Antibody variants against a glutaredoxin domain-containing protein

The surface this antibody Fv covers on its target, a glutaredoxin domain-containing protein, is mostly loop, bordered by parts of two helices and the end of a strand. It mixes hydrophobic side chains with polar and charged ones.

Target: MEVNVYSIPTCAWCEKLKTWMKKKKISFIEHDLTESDSARDEMIEKSHQMATPVTIVKFFEEKEEDGEIIKTLVKENVVVGFEEKKLEAALKEE

Starting Fv: VH: EVQLEESGGGLVTPGGSLRLSCAASGYTFSSYAMSWVRQTPEKRLEWVAFILAKTGTTSYPDTVKGRFTISRDDAKNTLYLQMSSLQSEDTAMYYCTRTDFLSMDYWGRGTTLTVSS VL: QAVVTQESALTTSPGETVTLTCRSSTGDDIENYHPNWVQEKPDHLFTGLIGATNKRNAGVPVRFSGSLIGGKAALTITGAQTEDEAIYFCALGHRNTWVFGGGTKLTVL

Numbering is sequential along each chain. Antibody residues are marked VH or VL, and unmarked residues are the target's. Every structure and effect here is a computed prediction, with nothing measured in the lab.

Mutant 1. The swaps are VH Asp100 to Tyr in CDR-H3 and VL Asn54 to Tyr in CDR-L2. The starting Fv has no reliable placement on the target, so neither old residue has assignable contacts. The pair is predicted to destabilize the complex. The mutant's placement is also uncertain, leaving the cause unclear.

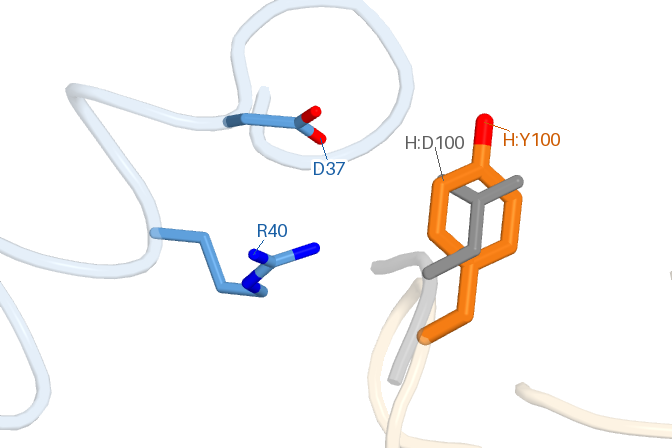
VH Asp100 to Tyr near Asp37 and Arg40, with the old side chain gray, the new one orange and target residues blue. Throughout, dashed lines are the polar contacts of just the one model drawn; the text goes by what most predictions agree on, which may be fewer bonds.

Mutant 2. Again from the start, we have VL Thr53 to Ile in CDR-L2 and VL Gly93 to Thr in CDR-L3, with no old contacts to go on. Predicted stability is about unchanged. There is still no dependable pose to interpret, and the starting Fv remains the current lead.

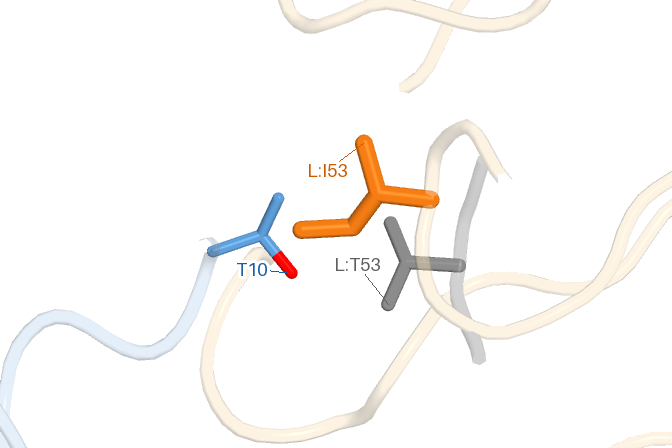
VL Thr53 to Ile beside Thr10.

Mutant 3. Two CDR-L1 neighbors with undefined contacts change together, VL Ile30 to Gly and VL Glu31 to Phe. This is predicted to stabilize the complex, and both swaps are carried forward. A definite pose emerges: VL Gly30 makes a main-chain hydrogen bond with Phe82, and VL Phe31 lies against Ala51 and Gly81. Glycine may let the loop approach closely enough to pair backbones, though the two swaps cannot be separated here.

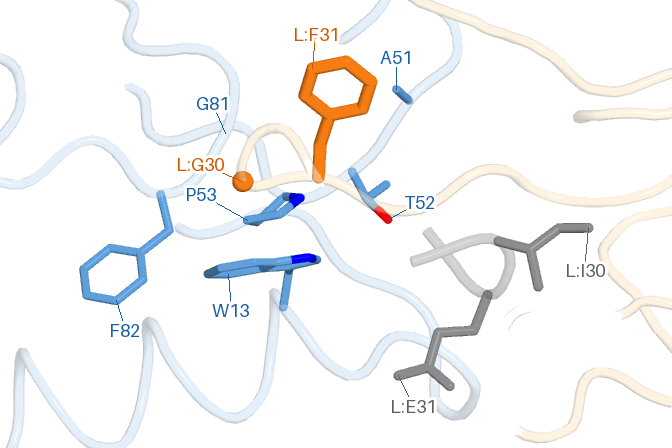
VL Ile30 to Gly and VL Glu31 to Phe near Ala51, Gly81 and Phe82, with the old binder overlaid on the new pose.

Mutant 4. VH Phe101 to Asn replaces a CDR-H3 ring nestled among Ile8, Leu33, Thr34 and Arg40, while VL Gly30 to Arg alters the backbone partner of Phe82. The prediction is a destabilized complex, with no trustworthy pose. A small amide probably covers that largely hydrophobic patch poorly, and arginine may crowd the backbone pairing.

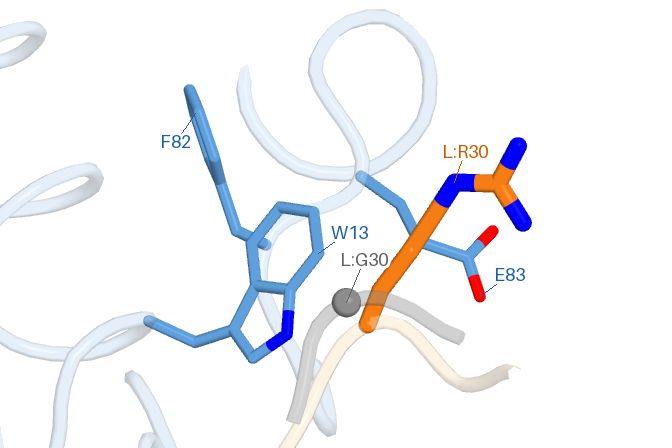
VL Gly30 to Arg near Trp13, Phe82 and Glu83.

Mutant 5. VL Phe31 to Asp removes the ring on Ala51 and Gly81. Its companion, VL Asn32 to Val, replaces a residue that touches Cys11 and Trp13, hydrogen-bonds to the backbone of Ala12 and Trp13, and pairs main chains with Thr52. Together they are predicted to destabilize the complex, and the pose becomes uncertain. Valine's inability to form side-chain hydrogen bonds is a plausible cause.

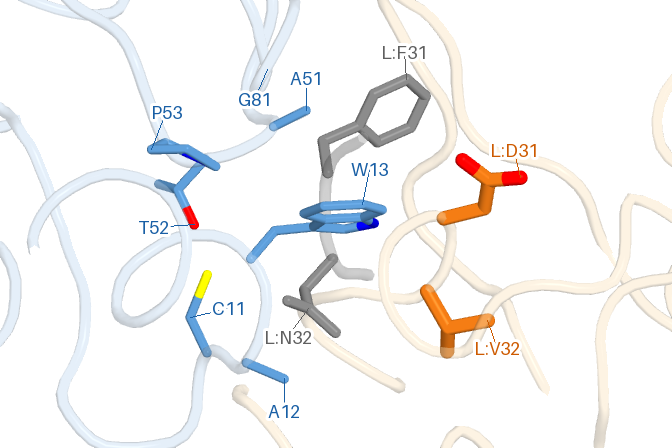
VL Phe31 to Asp and VL Asn32 to Val among Cys11, Ala12, Trp13, Ala51 and Thr52.

Mutant 6. Here VH Phe101 to Thr joins VL Asp28 to Ser, in CDR-L1, and VL Gly93 to Phe. The old residues respectively cover the Ile8 and Leu33 patch, rest on Trp13 and graze Met50. The combination is predicted to destabilize the complex. New contacts cannot be assigned, but threonine seems too small to stand in for the CDR-H3 ring.

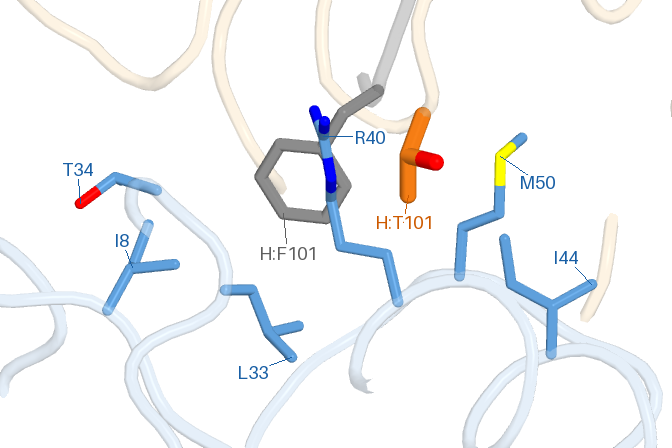
VH Phe101 to Thr near Ile8, Leu33, Thr34 and Arg40.

Mutant 7. VH Leu52 to Phe enlarges a CDR-H2 residue lying against Ile44 and Glu45, and VL Phe31 to Pro changes the contact with Ala51 and Gly81. Destabilization is predicted, and the Fv has no clear placement. The larger ring may fit the helix poorly, or proline may distort CDR-L1.

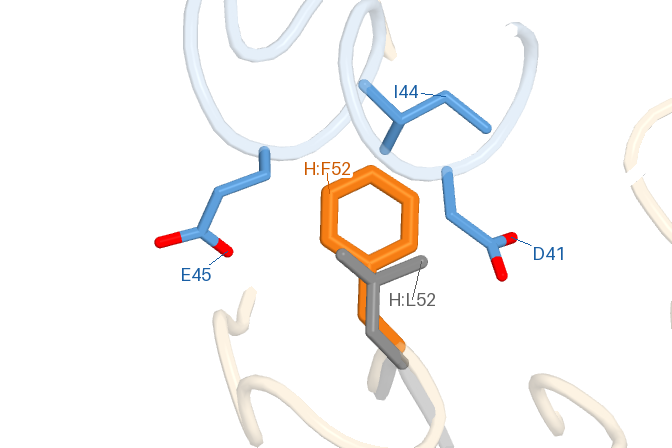
VH Leu52 to Phe near Asp41, Ile44 and Glu45, with the mutant overlaid on the earlier pose.

Mutant 8. The swaps are VH Leu52 to Ser, VL Gly30 to Ile and VL Phe31 to Asp. The first site meets Ile44 and Glu45, and the other two meet Phe82, Ala51 and Gly81. These are predicted to destabilize the complex, leaving no reliable pose. Serine probably gives up hydrophobic contact, while branched isoleucine may hinder the approach of CDR-L1.

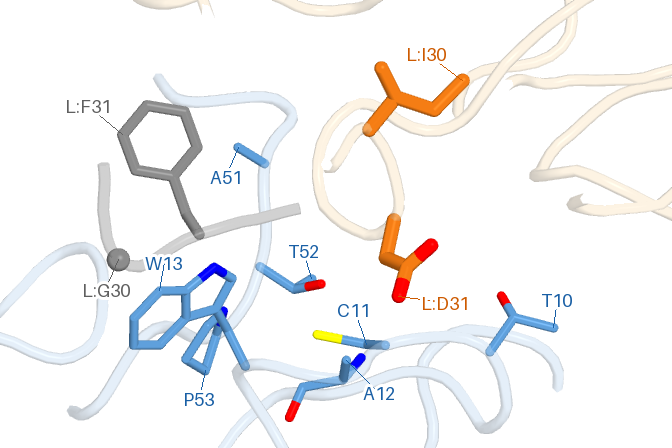
VL Gly30 to Ile and VL Phe31 to Asp near Trp13, Ala51 and Thr52, with the mutant overlaid on the earlier pose.

Mutant 9. Both CDR3 loops change, through VH Thr99 to Val, VH Asp100 to Ser and VL Gly93 to His. The threonine has no persistent contact, the aspartate forms a salt bridge with Arg40, and the glycine brushes Met50. The trio is predicted to stabilize the complex and becomes the current lead. VH Val99 and VL His93 both press against Met50, and the histidine also hydrogen-bonds to its backbone. VH Leu52 and VH Thr55 gain contact with His48, and VL Arg95 bonds to Gln49. A closer grip on this loop apparently outweighs losing the salt bridge and the hydrogen bonds from VH Thr55 and VH Thr57 to Glu45.

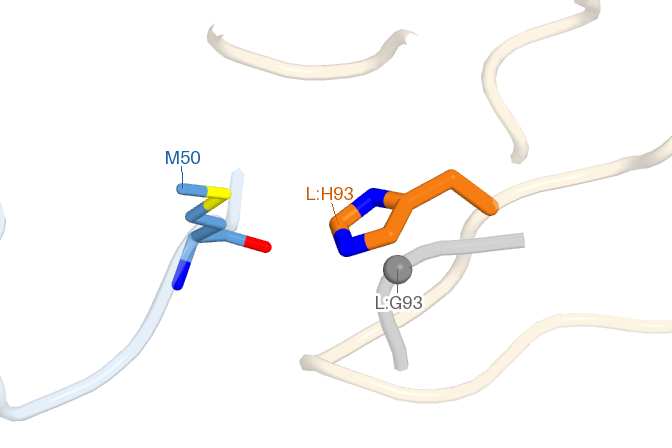
VL Gly93 to His beside Met50.

Mutant 10. VH Val99 to Thr reverts a Met50 contact, VH Phe101 to Leu replaces the ring now touching Leu33, Arg40, Met43 and Met50, and VL Thr53 to Ile removes a hydroxyl bonded to Thr10. The complex is predicted to be strongly destabilized, and its geometry becomes uncertain. Poorer packing around Met50 and the missing hydrogen bond could both contribute.

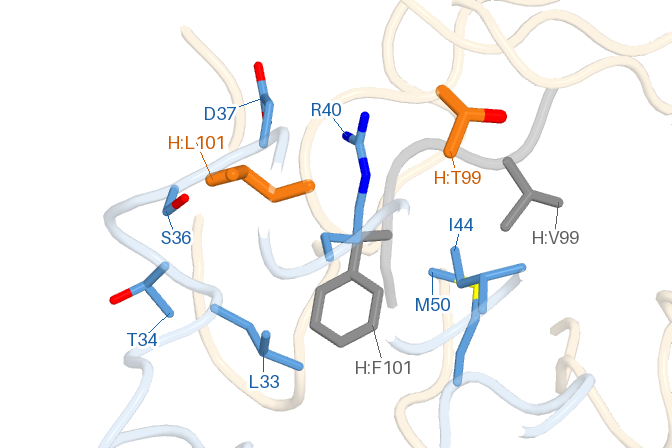
VH Val99 to Thr and VH Phe101 to Leu near Leu33, Arg40 and Met50.

Mutant 11. VH Leu52 to Met changes the residue set against Ile44, His48 and Met50, while VL Asp29 to Gly changes a CDR-L1 residue with no steady partner. They are predicted to destabilize the complex sharply. The methionine keeps Ile44 and His48 but loses Met50, and the glycine only skims Phe82 and Glu83. Such modest shifts hardly explain so large an effect, though added flexibility may matter.

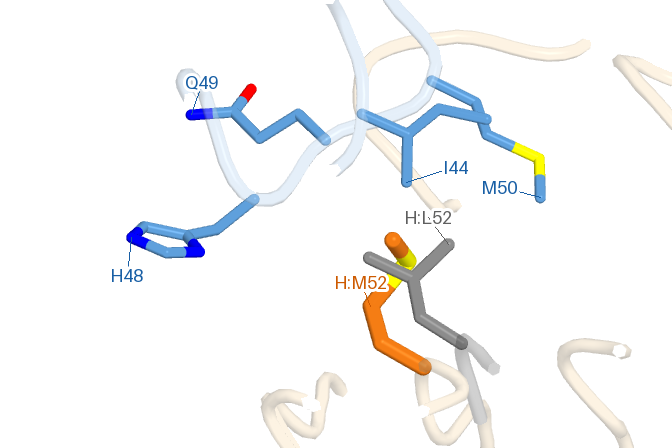
VH Leu52 to Met near Ile44, His48 and Met50.

Mutant 12. VH Tyr32 to Asp affects a CDR-H1 residue without lasting contacts. VL Phe31 to Asp affects one that now lies on Ala51, Val80 and Gly81, its backbone bonded to Trp13. Predicted stability holds about level, and the current lead stays. VL Asp31 merely grazes Trp13, but VH Leu102 reaches Met50 and VL Arg95 trades Gln49 for Val80. The ring seems dispensable here, perhaps because other contacts compensate.

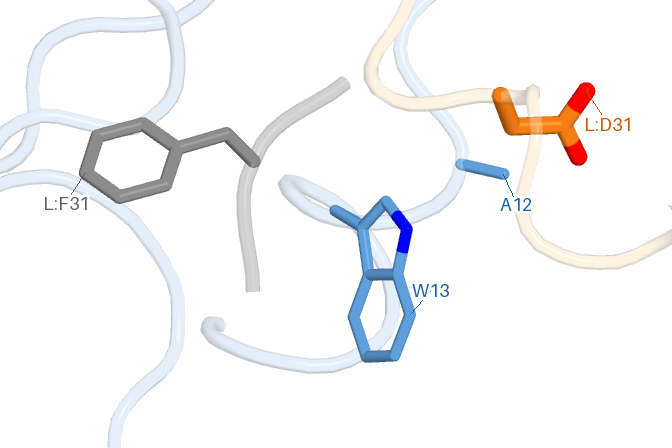
VL Phe31 to Asp near Ala12 and Trp13, with the old binder overlaid on the new pose.

Mutant 13. VH Thr55 to Ile, at a His48 contact, comes with VL Gly30 to Pro and VL Phe31 to Trp, which face Trp13, Ala51 and Val80 through Phe82. The set is predicted to destabilize the complex. The isoleucine touches Glu45 and His48, the proline's backbone bonds to Trp13, and the tryptophan shifts onto Glu83. Main-chain pairing with Phe82 and Thr52 disappears, as does the VL Arg95 bond to Gln49. Proline, rigid and lacking an amide hydrogen, may disturb the loop's alignment.

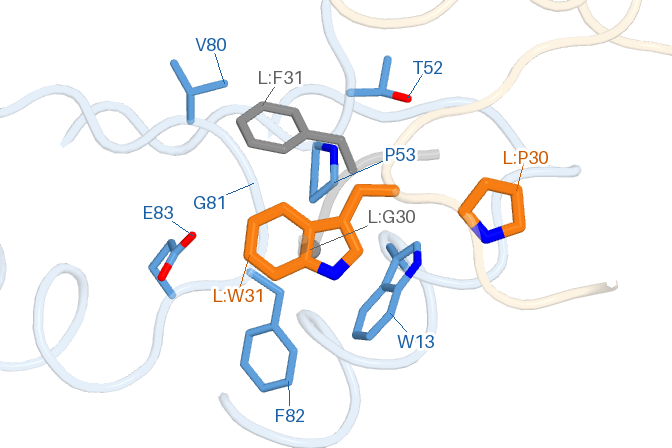
VL Gly30 to Pro and VL Phe31 to Trp near Trp13, Thr52, Phe82 and Glu83.

Mutant 14. VL Gly27 to Lys alters a CDR-L1 residue just brushing Trp13, and VL Phe31 to Asp takes the ring off Ala51, Val80 and Gly81. The predicted effect is roughly neutral, so the current lead is kept. The lysine finds no steady partner, the aspartate makes only glancing contacts, and VL Arg95 releases Gln49. New packing may offset this, with VL Asp28 and VL Asn32 on Trp13 and VH Leu102 on Met50.

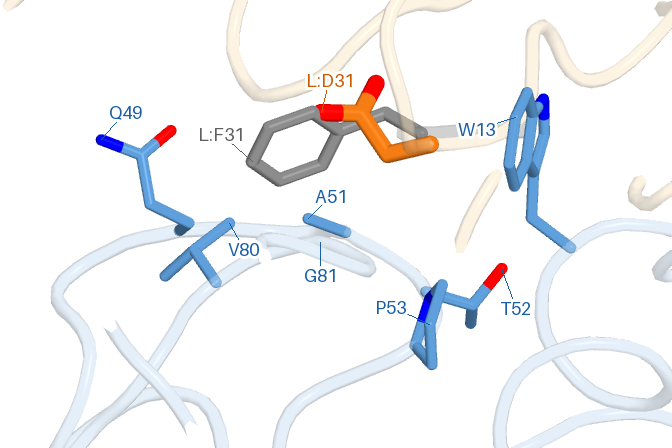
VL Phe31 to Asp near Trp13, Thr52, Pro53 and Gly81.

Mutant 15. VH Leu52 to Asn puts an amide at the contact with Ile44, His48 and Met50, and VL Thr53 to His replaces the partner of Thr10. Strong destabilization is predicted, with no dependable pose. Asparagine probably suits the hydrophobic site poorly, and histidine may be too bulky to reproduce threonine's hydrogen bond.

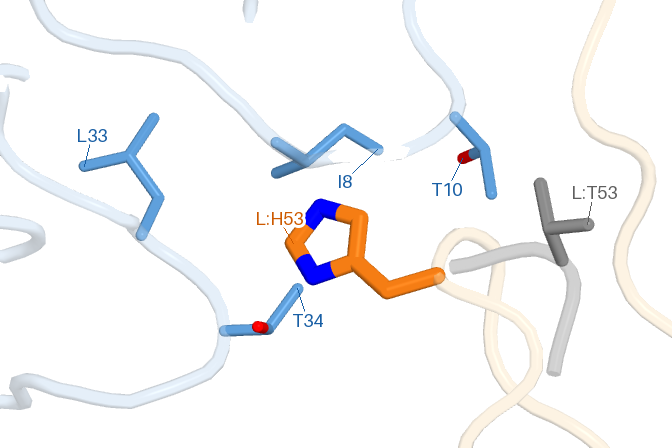
VL Thr53 to His near Ile8, Thr10, Leu33 and Thr34, with the mutant overlaid on the earlier pose.

Mutant 16. VL Phe31 to Pro, at the Ala51, Val80 and Gly81 contact, accompanies VL Asn96 to Ser in CDR-L3. That asparagine rests on Gln49 and bonds to the backbone of His48 and Met50. The pair is predicted to destabilize the complex greatly. The proline holds no contact, the serine scarcely reaches Met50, and CDR-L1 loses Cys11 and its main-chain bonds to Phe82 and Thr52. Packing gained on Ile8, Trp13 and Met50 apparently cannot replace both sets of hydrogen bonds.

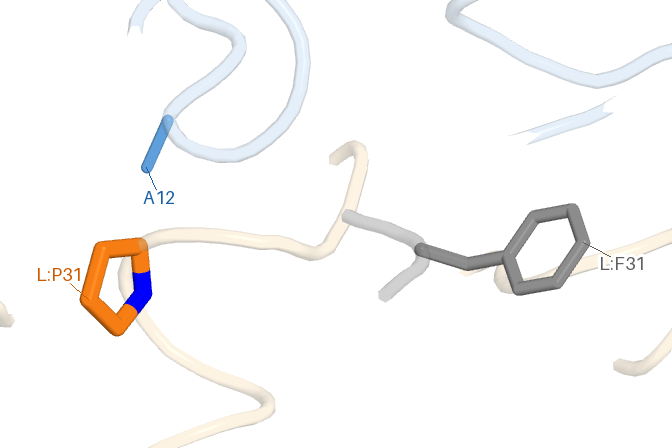
VL Phe31 to Pro near Ala12, with the old binder overlaid on the new pose.

Mutant 17. VL Gly27 to Lys, at the edge of Trp13, is paired with VL Trp98 to Phe, at a CDR-L3 position without steady target contact. These swaps are predicted to stabilize the complex strongly, and both are kept. Neither new residue holds the target. VL Asp28 settles against Trp13, while VH Phe50 leaves Met50 and VH Phe101 leaves Met43. The contacts do not explain the gain, although a smaller ring might adjust how VH and VL fit together.

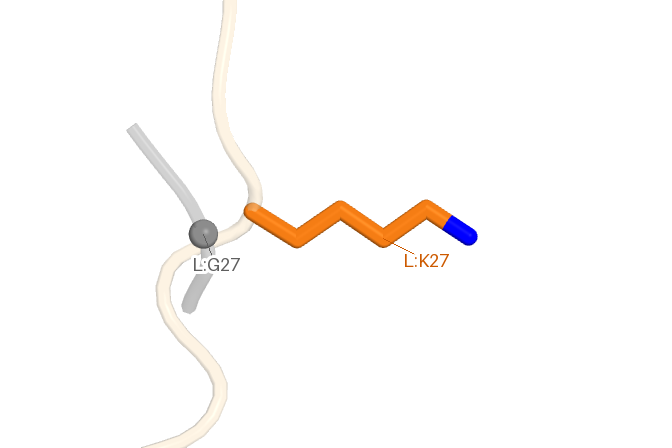
VL Gly27 to Lys, with no target residue near enough to draw.

Mutant 17 is the best design overall, predicted to form a far more stable complex than the start, with a well-defined interface. It carries VH Val99 and VH Ser100, together with VL Lys27, VL Gly30, VL Phe31, VL His93 and VL Phe98.

Final Fv: VH: EVQLEESGGGLVTPGGSLRLSCAASGYTFSSYAMSWVRQTPEKRLEWVAFILAKTGTTSYPDTVKGRFTISRDDAKNTLYLQMSSLQSEDTAMYYCTRVSFLSMDYWGRGTTLTVSS VL: QAVVTQESALTTSPGETVTLTCRSSTKDDGFNYHPNWVQEKPDHLFTGLIGATNKRNAGVPVRFSGSLIGGKAALTITGAQTEDEAIYFCALHHRNTFVFGGGTKLTVL

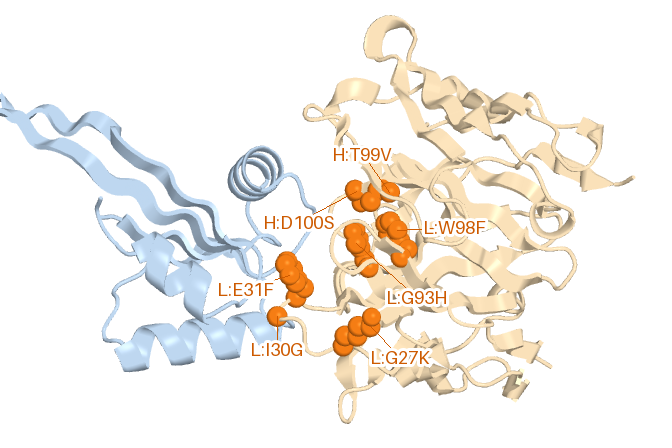
The final complex, with the target pale blue, the binder pale orange and side chains that differ from the start as orange spheres.

The predictions favor a binder that surrounds Met50 with nonpolar or ring-shaped side chains, here VH Val99, VH Phe101, VH Leu102 and VL His93, while an amide at VL Asn96 bonds to that loop's backbone. They also favor the aromatic reach of VH Phe101 toward Ile8 and Leu33, a medium-sized aliphatic residue at VH Leu52 against Ile44 and His48, and a small hydroxyl at VL Thr53 for Thr10. In CDR-L1, the preference is for backbone pairing with Phe82 and Thr52 through VL Gly30 and VL Asn32. By contrast, VL Phe31 can give way to aspartate, and the salt bridge to Arg40 appears optional.

Because the swaps come in groups, each single-position preference is an inference. With that caveat, the predictions argue against proline in place of VL Gly30 or VL Phe31, bulk at VL Gly30, shrinking VH Phe101, replacing VH Leu52, or removing the amides of VL Asn32 and VL Asn96.